Biochemist: The target is a phosphopantetheine-binding protein from Streptomyces, possibly a single domain of it, and the binder is a nanobody. Both are numbered sequentially, with no antibody scheme.

Target sequence: MSPEAQQDAEHPGGADRPPYVAPRTPAEQQVADVWSALLNVERVGAHDDFFGLSGTSLLLLRLSARLEAASGSPVDLAKLFEATTVEAQALLIGRQQPEPDGPKLVRRSRPGAESQ

Starting nanobody: QVQLVESGGGLVQAGASLRLSCAASGSVSNSNIFLMGWYRQAPGKQRELVAAIFNRDGETNYADSVKGRFTISRDRAKNMVYLQMNSLKPEDTAVYYCNFLLRYGSSFTESWGQGTQVTVSS

The two are predicted to dock like this:
């Protein structure tokens, strides 16, 4: 059993994996750490693709909760499902305003979190 | 576009059950519904994902605090999602929000309901 039998994230996507670039910002490091824990992959680079590291839509949903806990801000789930690299997710997290003063419908994301 | 309406909230005693419903209306095709879920927010706390179900294959995800007590399900013909809440505890007191994640090609959009209050007295 090739990929499933290995289950070990040390063989993630093989030849399709981009050259390693270490996380370059605190946001990229934060995202990379969450991916590493969630996917059981030791070295997560800024250009790695979540699905290229054997991520799934279910795991990406679980990732959203961990990113919110780590960043302290709600994550736009629609944008997260479009942002498949560490770099893209770091940009998404970095663009979120501390305490955006909008009603929950402004972003169509999380009710209540934005109303505090 | 898509409007979501929750129902089924209320005041109950600990140990009781409630069933939340969420109906989608407007111009929405079932094939565009990617993920449906329930979130909750208690006073003074951040909101949390409670349960979610992927529309196509029915795969589910639950918060640890509700596993074994809550069950999410959907009716694809009616574009509805449900949350069966059993063995309710005072800690489950919150406003519960329905969320649909819609997919159009490579793009996604979210829709949220207005929320329904669930209060569990000890």

Where does the nanobody sit?

Structural biologist: On a mostly helical site. The target's L58, L61, L77, A78 and F81 make a hydrophobic surface, accompanied by S57 and the charged R62, D76 and E82. Binder F34 and L35 in CDR1 contact F81 and L61 respectively, CDR2 covers the L58 side, and CDR3 covers L77, A78, F81 and E82. All structures and outcomes here are predictions, with no measured affinities behind them.

Biochemist: Tell me if L101K/E110T compromises binding.

Structural biologist: Yes, predicted binding is severely compromised. In CDR3, L101 rests against the target's L77, A78 and F81, while E110 contacts L77 and sits near the like-charged D76. The variant has no reliable pose. Burying lysine's charge on that greasy patch is a plausible cause, though the mutations aren't separated. The start remains the working design.

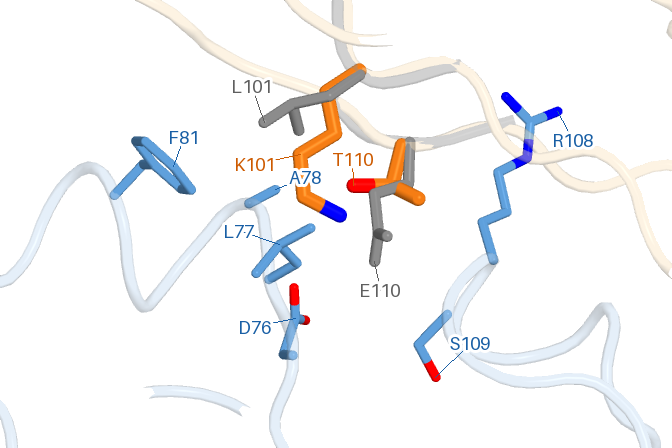
L101K/E110T near target D76, L77, A78 and F81, with old side chains gray, new ones orange and target residues blue. In every panel, a dashed line is a polar contact in that particular model; the text counts only contacts that most of the models share.

Biochemist: Suppose L101I/S106N were introduced. What would happen?

Structural biologist: Binding would probably weaken, and again no pose can be trusted. Isoleucine keeps the hydrophobicity but branches nearer the backbone, which may fit the target's L77, A78 and F81 less well. S106, also in CDR3, only grazes target E82, but I can't exclude an effect of asparagine there. Neither is kept.

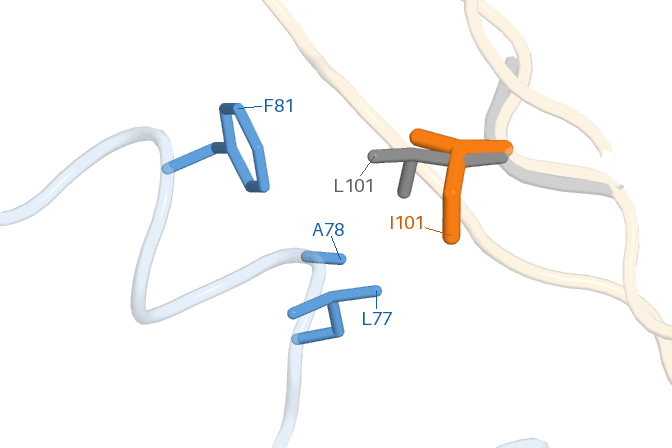
L101I beside target L77, A78 and F81.

Biochemist: Does F54N/E110Q make a better or a worse binder?

Structural biologist: A better one, by prediction, and it becomes the working design. In CDR2, F54 lies against the target's S57, L58 and L61; the smaller N54 hydrogen-bonds to S57 instead. Q110 removes the negative charge beside target D76 and only brushes that region. The nanobody resettles, with F34 reaching S57 and L35 reaching S57 and F81, while E59 leaves L58 and N61 leaves L61. Relieved repulsion and a closer CDR1 could both contribute.

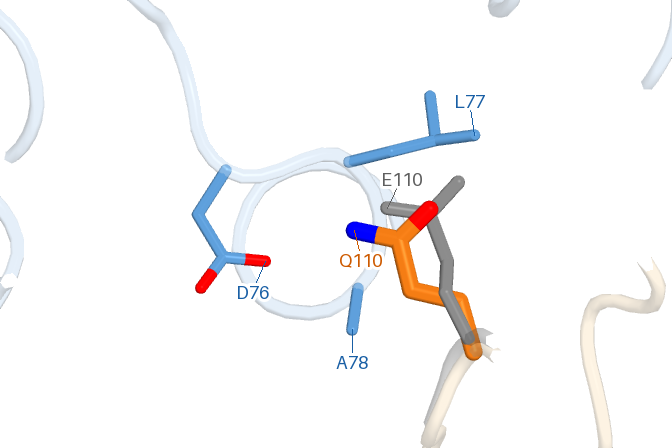
E110Q beside target D76, L77 and A78.

Biochemist: Give me the expected outcome of N99D/L101N relative to the working design.

Structural biologist: Likely greatly impaired, so we drop it. L101 now packs against target A78 and F81, and N99, in CDR3, skims L77. With no dependable pose for the variant, I can only infer that a polar amide and a new negative charge are poor partners for this nonpolar surface.

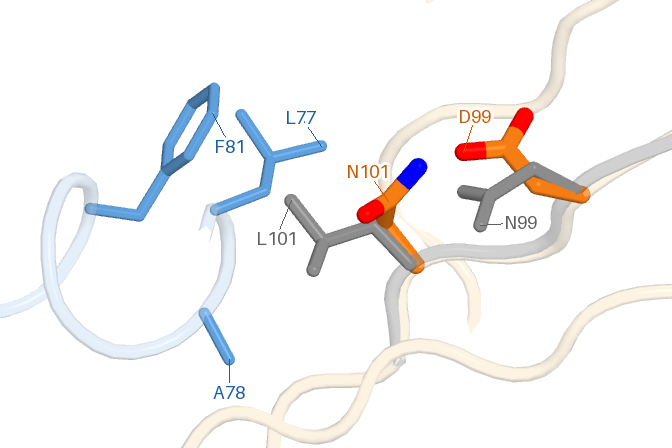
N99D/L101N near target L77, A78 and F81.

Biochemist: What is the expected outcome of S107P?

Structural biologist: Probably diminished binding, and serine stays. Either residue at this CDR3 position makes only glancing contact with target E82, so the contacts don't explain it. The pose moves, perhaps because proline restricts the loop's backbone.

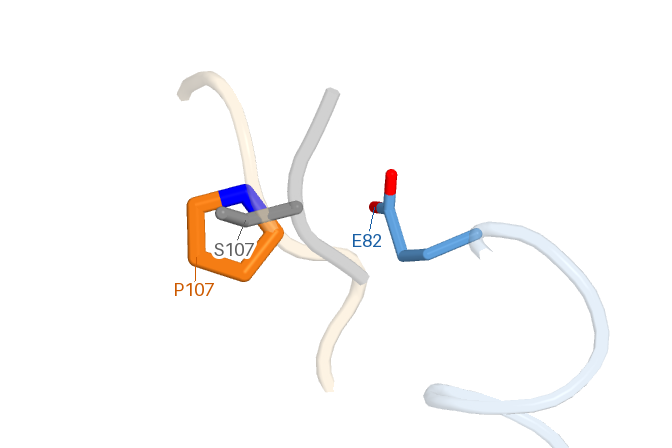
S107P beside target E82.

Biochemist: Is the interaction likely to be reinforced by L101M/R103Y?

Structural biologist: No, likely undermined, and we leave both behind. M101 keeps the target's A78 and F81 and adds L77. In CDR3, R103 hardly reaches target Q6, whereas Y103 hydrogen-bonds to the backbone of M1 and lies against S2 and P3. Binder F34 and F108 also meet P3 in the shifted pose. The added contacts don't account for the loss, although a chain terminus is often mobile and may offer little grip.

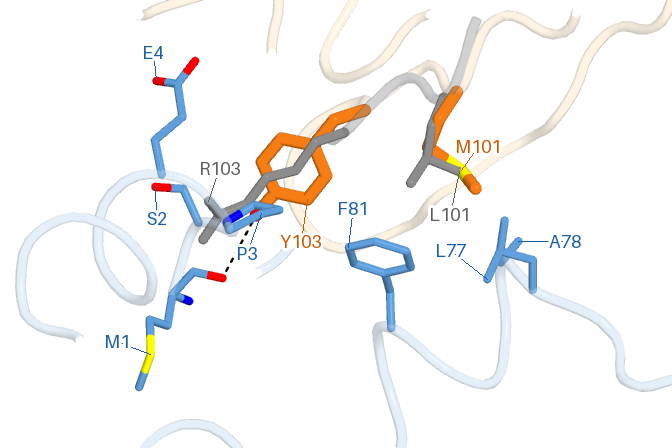
L101M/R103Y with target M1, S2, P3, L77, A78 and F81.

Biochemist: Does L101R/S106T compromise binding?

Structural biologist: Yes, badly, in the prediction, and it isn't kept. Leucine's packing on target A78 and F81 and serine's light touch on E82 give way to no credible pose. As with lysine, I suspect the charge at binder position 101, though threonine's share is unknown.

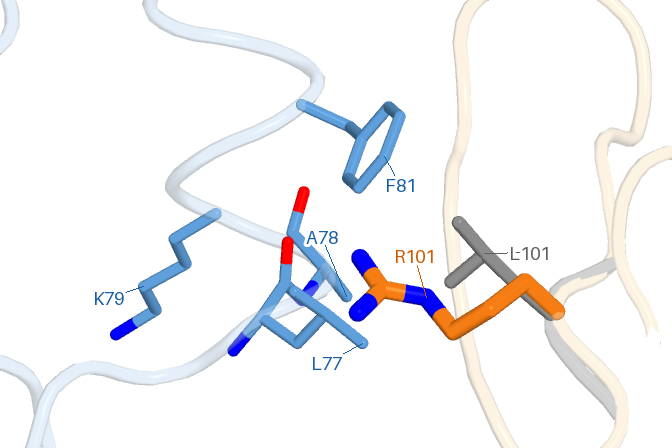
L101R near target L77, A78, K79 and F81.

Biochemist: Suppose we introduce S106R/S107R.

Structural biologist: Binding would likely improve, and this becomes the working design. Both serines merely brush target E82. After a shift in pose, R106 still does, but R107 forms a salt bridge with it. A long, positive side chain suits that acid, so the bridge is the natural explanation, though neither arginine is tried alone.

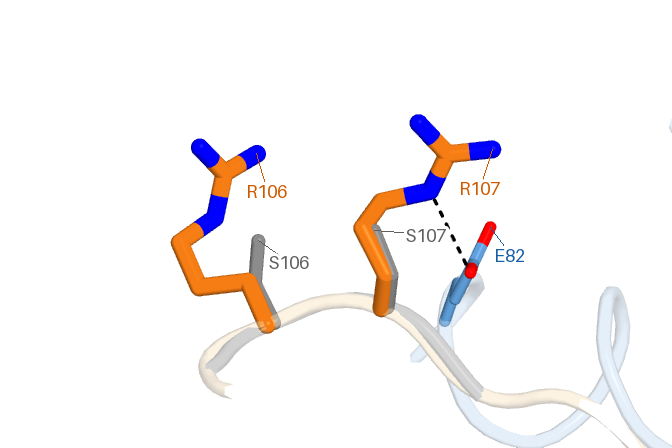
S106R/S107R beside target E82.

Biochemist: Better or worse with T60F?

Structural biologist: Neither; predicted binding stays comparable, so we retain threonine. This CDR2 position scarcely touches target L58 with either side chain, so the ring finds little to pack against. The pose adjusts and binder N61 loses contact with target R62, without evident cost.

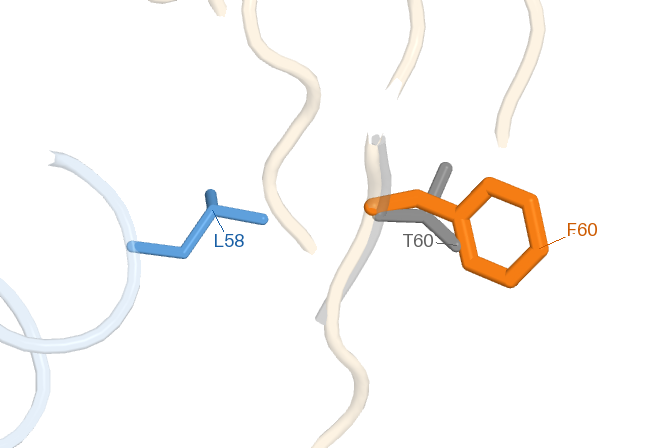
T60F near target L58.

Biochemist: How should I53E/N61Y compare with the working design?

Structural biologist: Likely comparable, and it isn't adopted. In CDR2, I53 grazes target L58, while E53 has no stable contact. N61 packs against L58 and R62, but Y61 against R62 only. Binder E59 regains L58, and F108 loses its packing on E82. These exchanges may simply cancel.

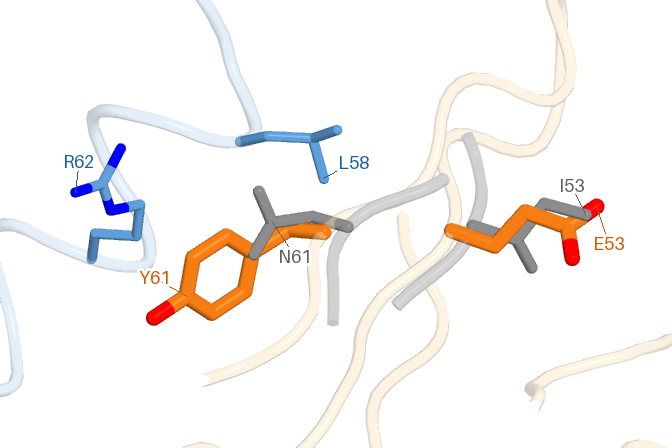
I53E/N61Y near target L58 and R62.

Biochemist: What do you expect from Q110M?

Structural biologist: Probably weaker binding, so glutamine stays. Q110 lightly touches the target's D76, L77 and A78. Methionine packs properly against L77, but the pose changes and binder N61 comes away from R62. That contact also disappears harmlessly with T60F, so it is an unconvincing cause. A neutral polar group may just suit the edge beside D76 better.

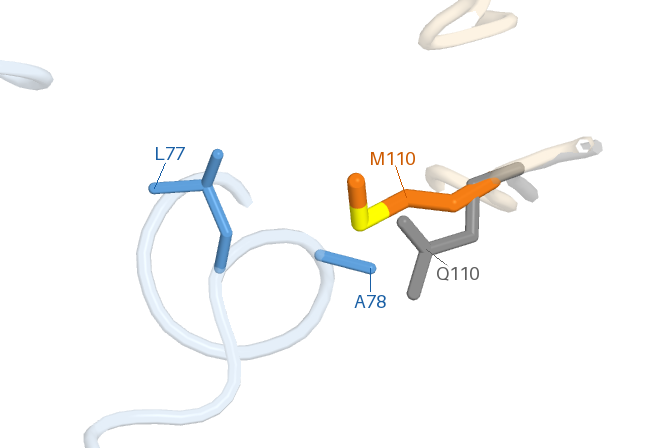
Q110M beside target L77 and A78.

Biochemist: Is L35F/F108N likely to reinforce the interaction?

Structural biologist: No, it likely undermines it severely, and we discard it. F35 retains leucine's contacts with target S57, L61 and F81 and adds L58. In CDR3, F108 packs against A78, F81 and E82, with a backbone hydrogen bond to E82. N108 keeps that bond but packs only against A78. The pose moves, and binder N54 loses its bond to S57. Losing the ring against F81 seems costly, but extra bulk at 35 could also displace the binder.

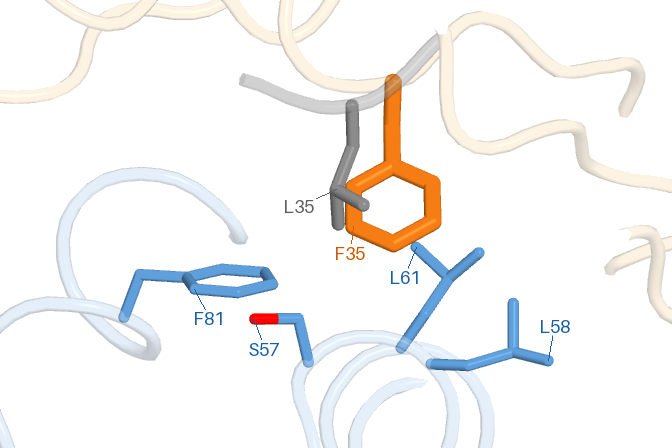
L35F among target S57, L58, L61 and F81.

Biochemist: Tell me whether L101F/T109L compromises binding.

Structural biologist: Yes, the predicted loss is large, and neither is kept. F101 adds target L77 to leucine's A78 and F81. In CDR3, T109 skims A78, while L109 makes no lasting contact. As the pose shifts, binder F108 loses its packing and backbone bond with E82, and N54 its bond to S57. The larger ring may wedge the surfaces apart, or L109 may disturb the loop.

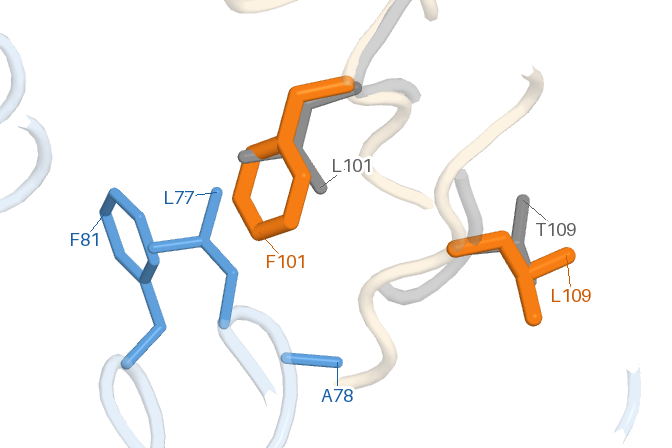
L101F/T109L near target L77, A78 and F81.

Biochemist: What would happen with R107P/T109V?

Structural biologist: Binding would probably weaken sharply, so the working design stands. Proline replaces the salt bridge to target E82 with a faint contact, V109 loses threonine's light touch on A78, and the pose moves. Proline is already unfavorable in place of serine, so both backbone restriction and the missing charge may matter, with valine's part unresolved.

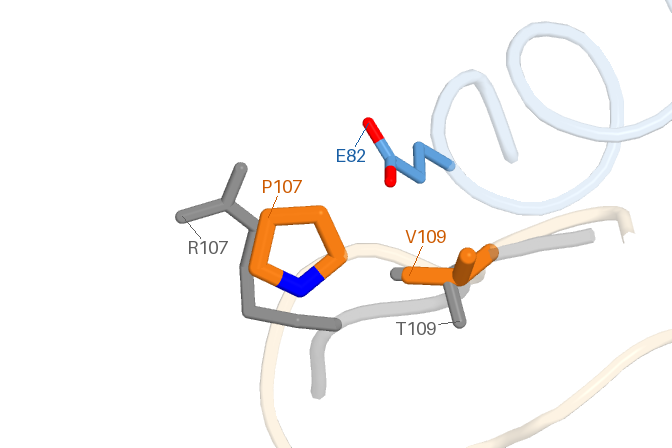
R107P/T109V near target E82.

Biochemist: Does I53Y give a better or a worse binder?

Structural biologist: A worse one, as modelled, and isoleucine stays. Tyrosine gives up the slight contact with target L58, and in the altered pose binder L35 and N54 lose S57 while N61 loses R62. Glutamate here, alongside N61Y, is tolerated without any steady contact, so I suspect the ring's bulk reshapes CDR2.

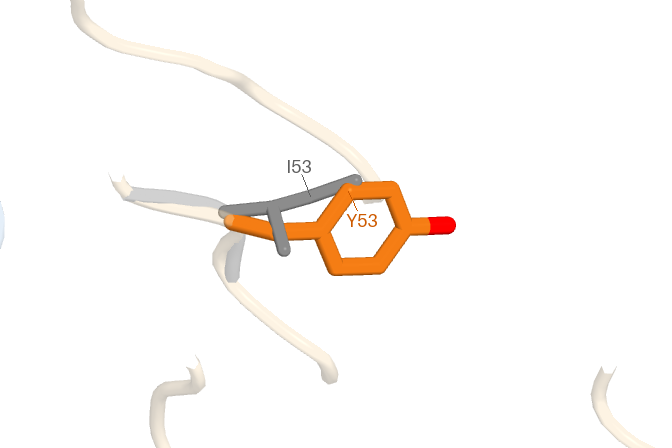
I53Y on the binder, with no target residue close enough to be drawn.

Biochemist: Report the expected outcome of F34N against the working design.

Structural biologist: Likely improved, and we carry it forward. F34 packs against target S57 and F81, whereas N34 only brushes them. The nanobody repositions so that L35 and N54 both pack against L58, although N54 gives up its hydrogen bond to S57. Removing the ring apparently lets its neighbors seat better, and that bond proves dispensable in this pose.

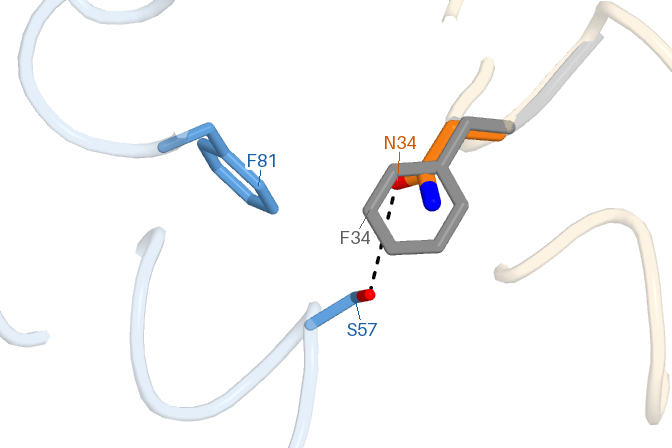
F34N beside target S57 and F81.

Biochemist: What is the expected outcome of N61S/F108L?

Structural biologist: Probably much diminished binding, so we keep neither. N61 packs against target L58 and R62, which the shorter serine hardly reaches. L108 holds on to F81 but loses A78 and E82, including the backbone hydrogen bond, and the pose shifts. Both sides of the interface thin out, so I can't assign the loss to one mutation.

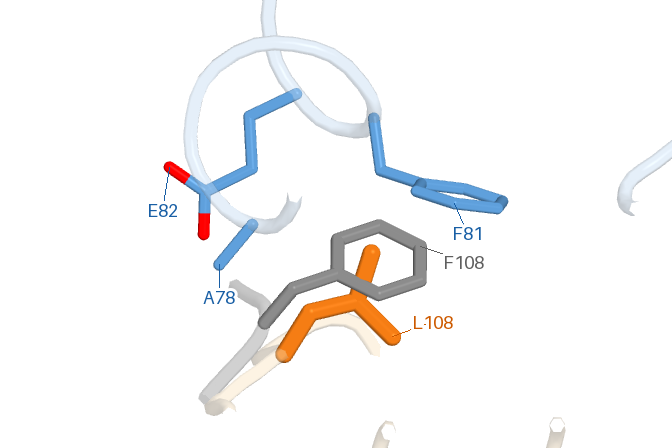
F108L beside target A78, F81 and E82.

Biochemist: Which design comes out best overall?

Structural biologist: The one carrying F34N/F54N/S106R/S107R/E110Q. It is predicted to bind far better than the start, with moderate confidence in its interface.

Its sequence: QVQLVESGGGLVQAGASLRLSCAASGSVSNSNINLMGWYRQAPGKQRELVAAINNRDGETNYADSVKGRFTISRDRAKNMVYLQMNSLKPEDTAVYYCNFLLRYGRRFTQSWGQGTQVTVSS

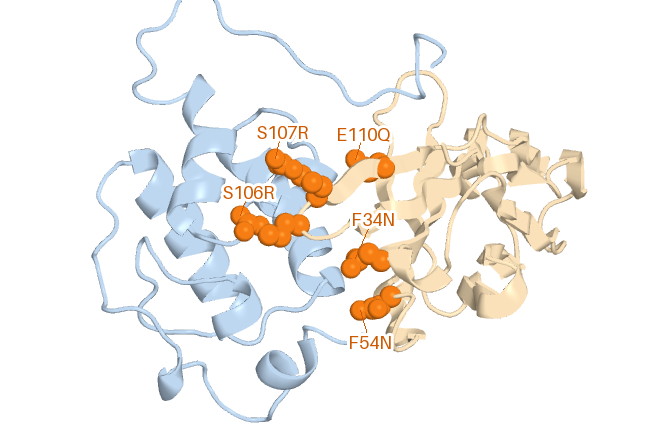
The final complex, with the target pale blue, the binder pale orange and side chains that differ from the start as orange spheres.

Biochemist: So what does this target want from a binder?

Structural biologist: The predictions favor a hydrophobic center with well-fitted side chains. Binder L35 spans the target's S57, L58, L61 and F81, with framework L49 on L61. L101 and F108 cover A78 and F81, and F108's backbone bonds to E82. Every variant replacing L101 or F108 fares worse, though each includes another mutation.

Around that center, they favor small polar residues at binder positions 34 and 54, with N54, E59 and N61 against target L58, and N61 also on R62. Neutral glutamine at 110 suits L77 and the nearby D76. Positive charge meets the target's acids: R107 pairs with E82, and the unchanged R56 in CDR2 with D8.

They disfavor charged or polar residues at 101, proline at 107, tyrosine at 53, methionine at 110 and smaller replacements for F108. Extra bulk for the sake of extra contact is a poor bet here, since a side chain that touches less can let the rest of the binder fit better.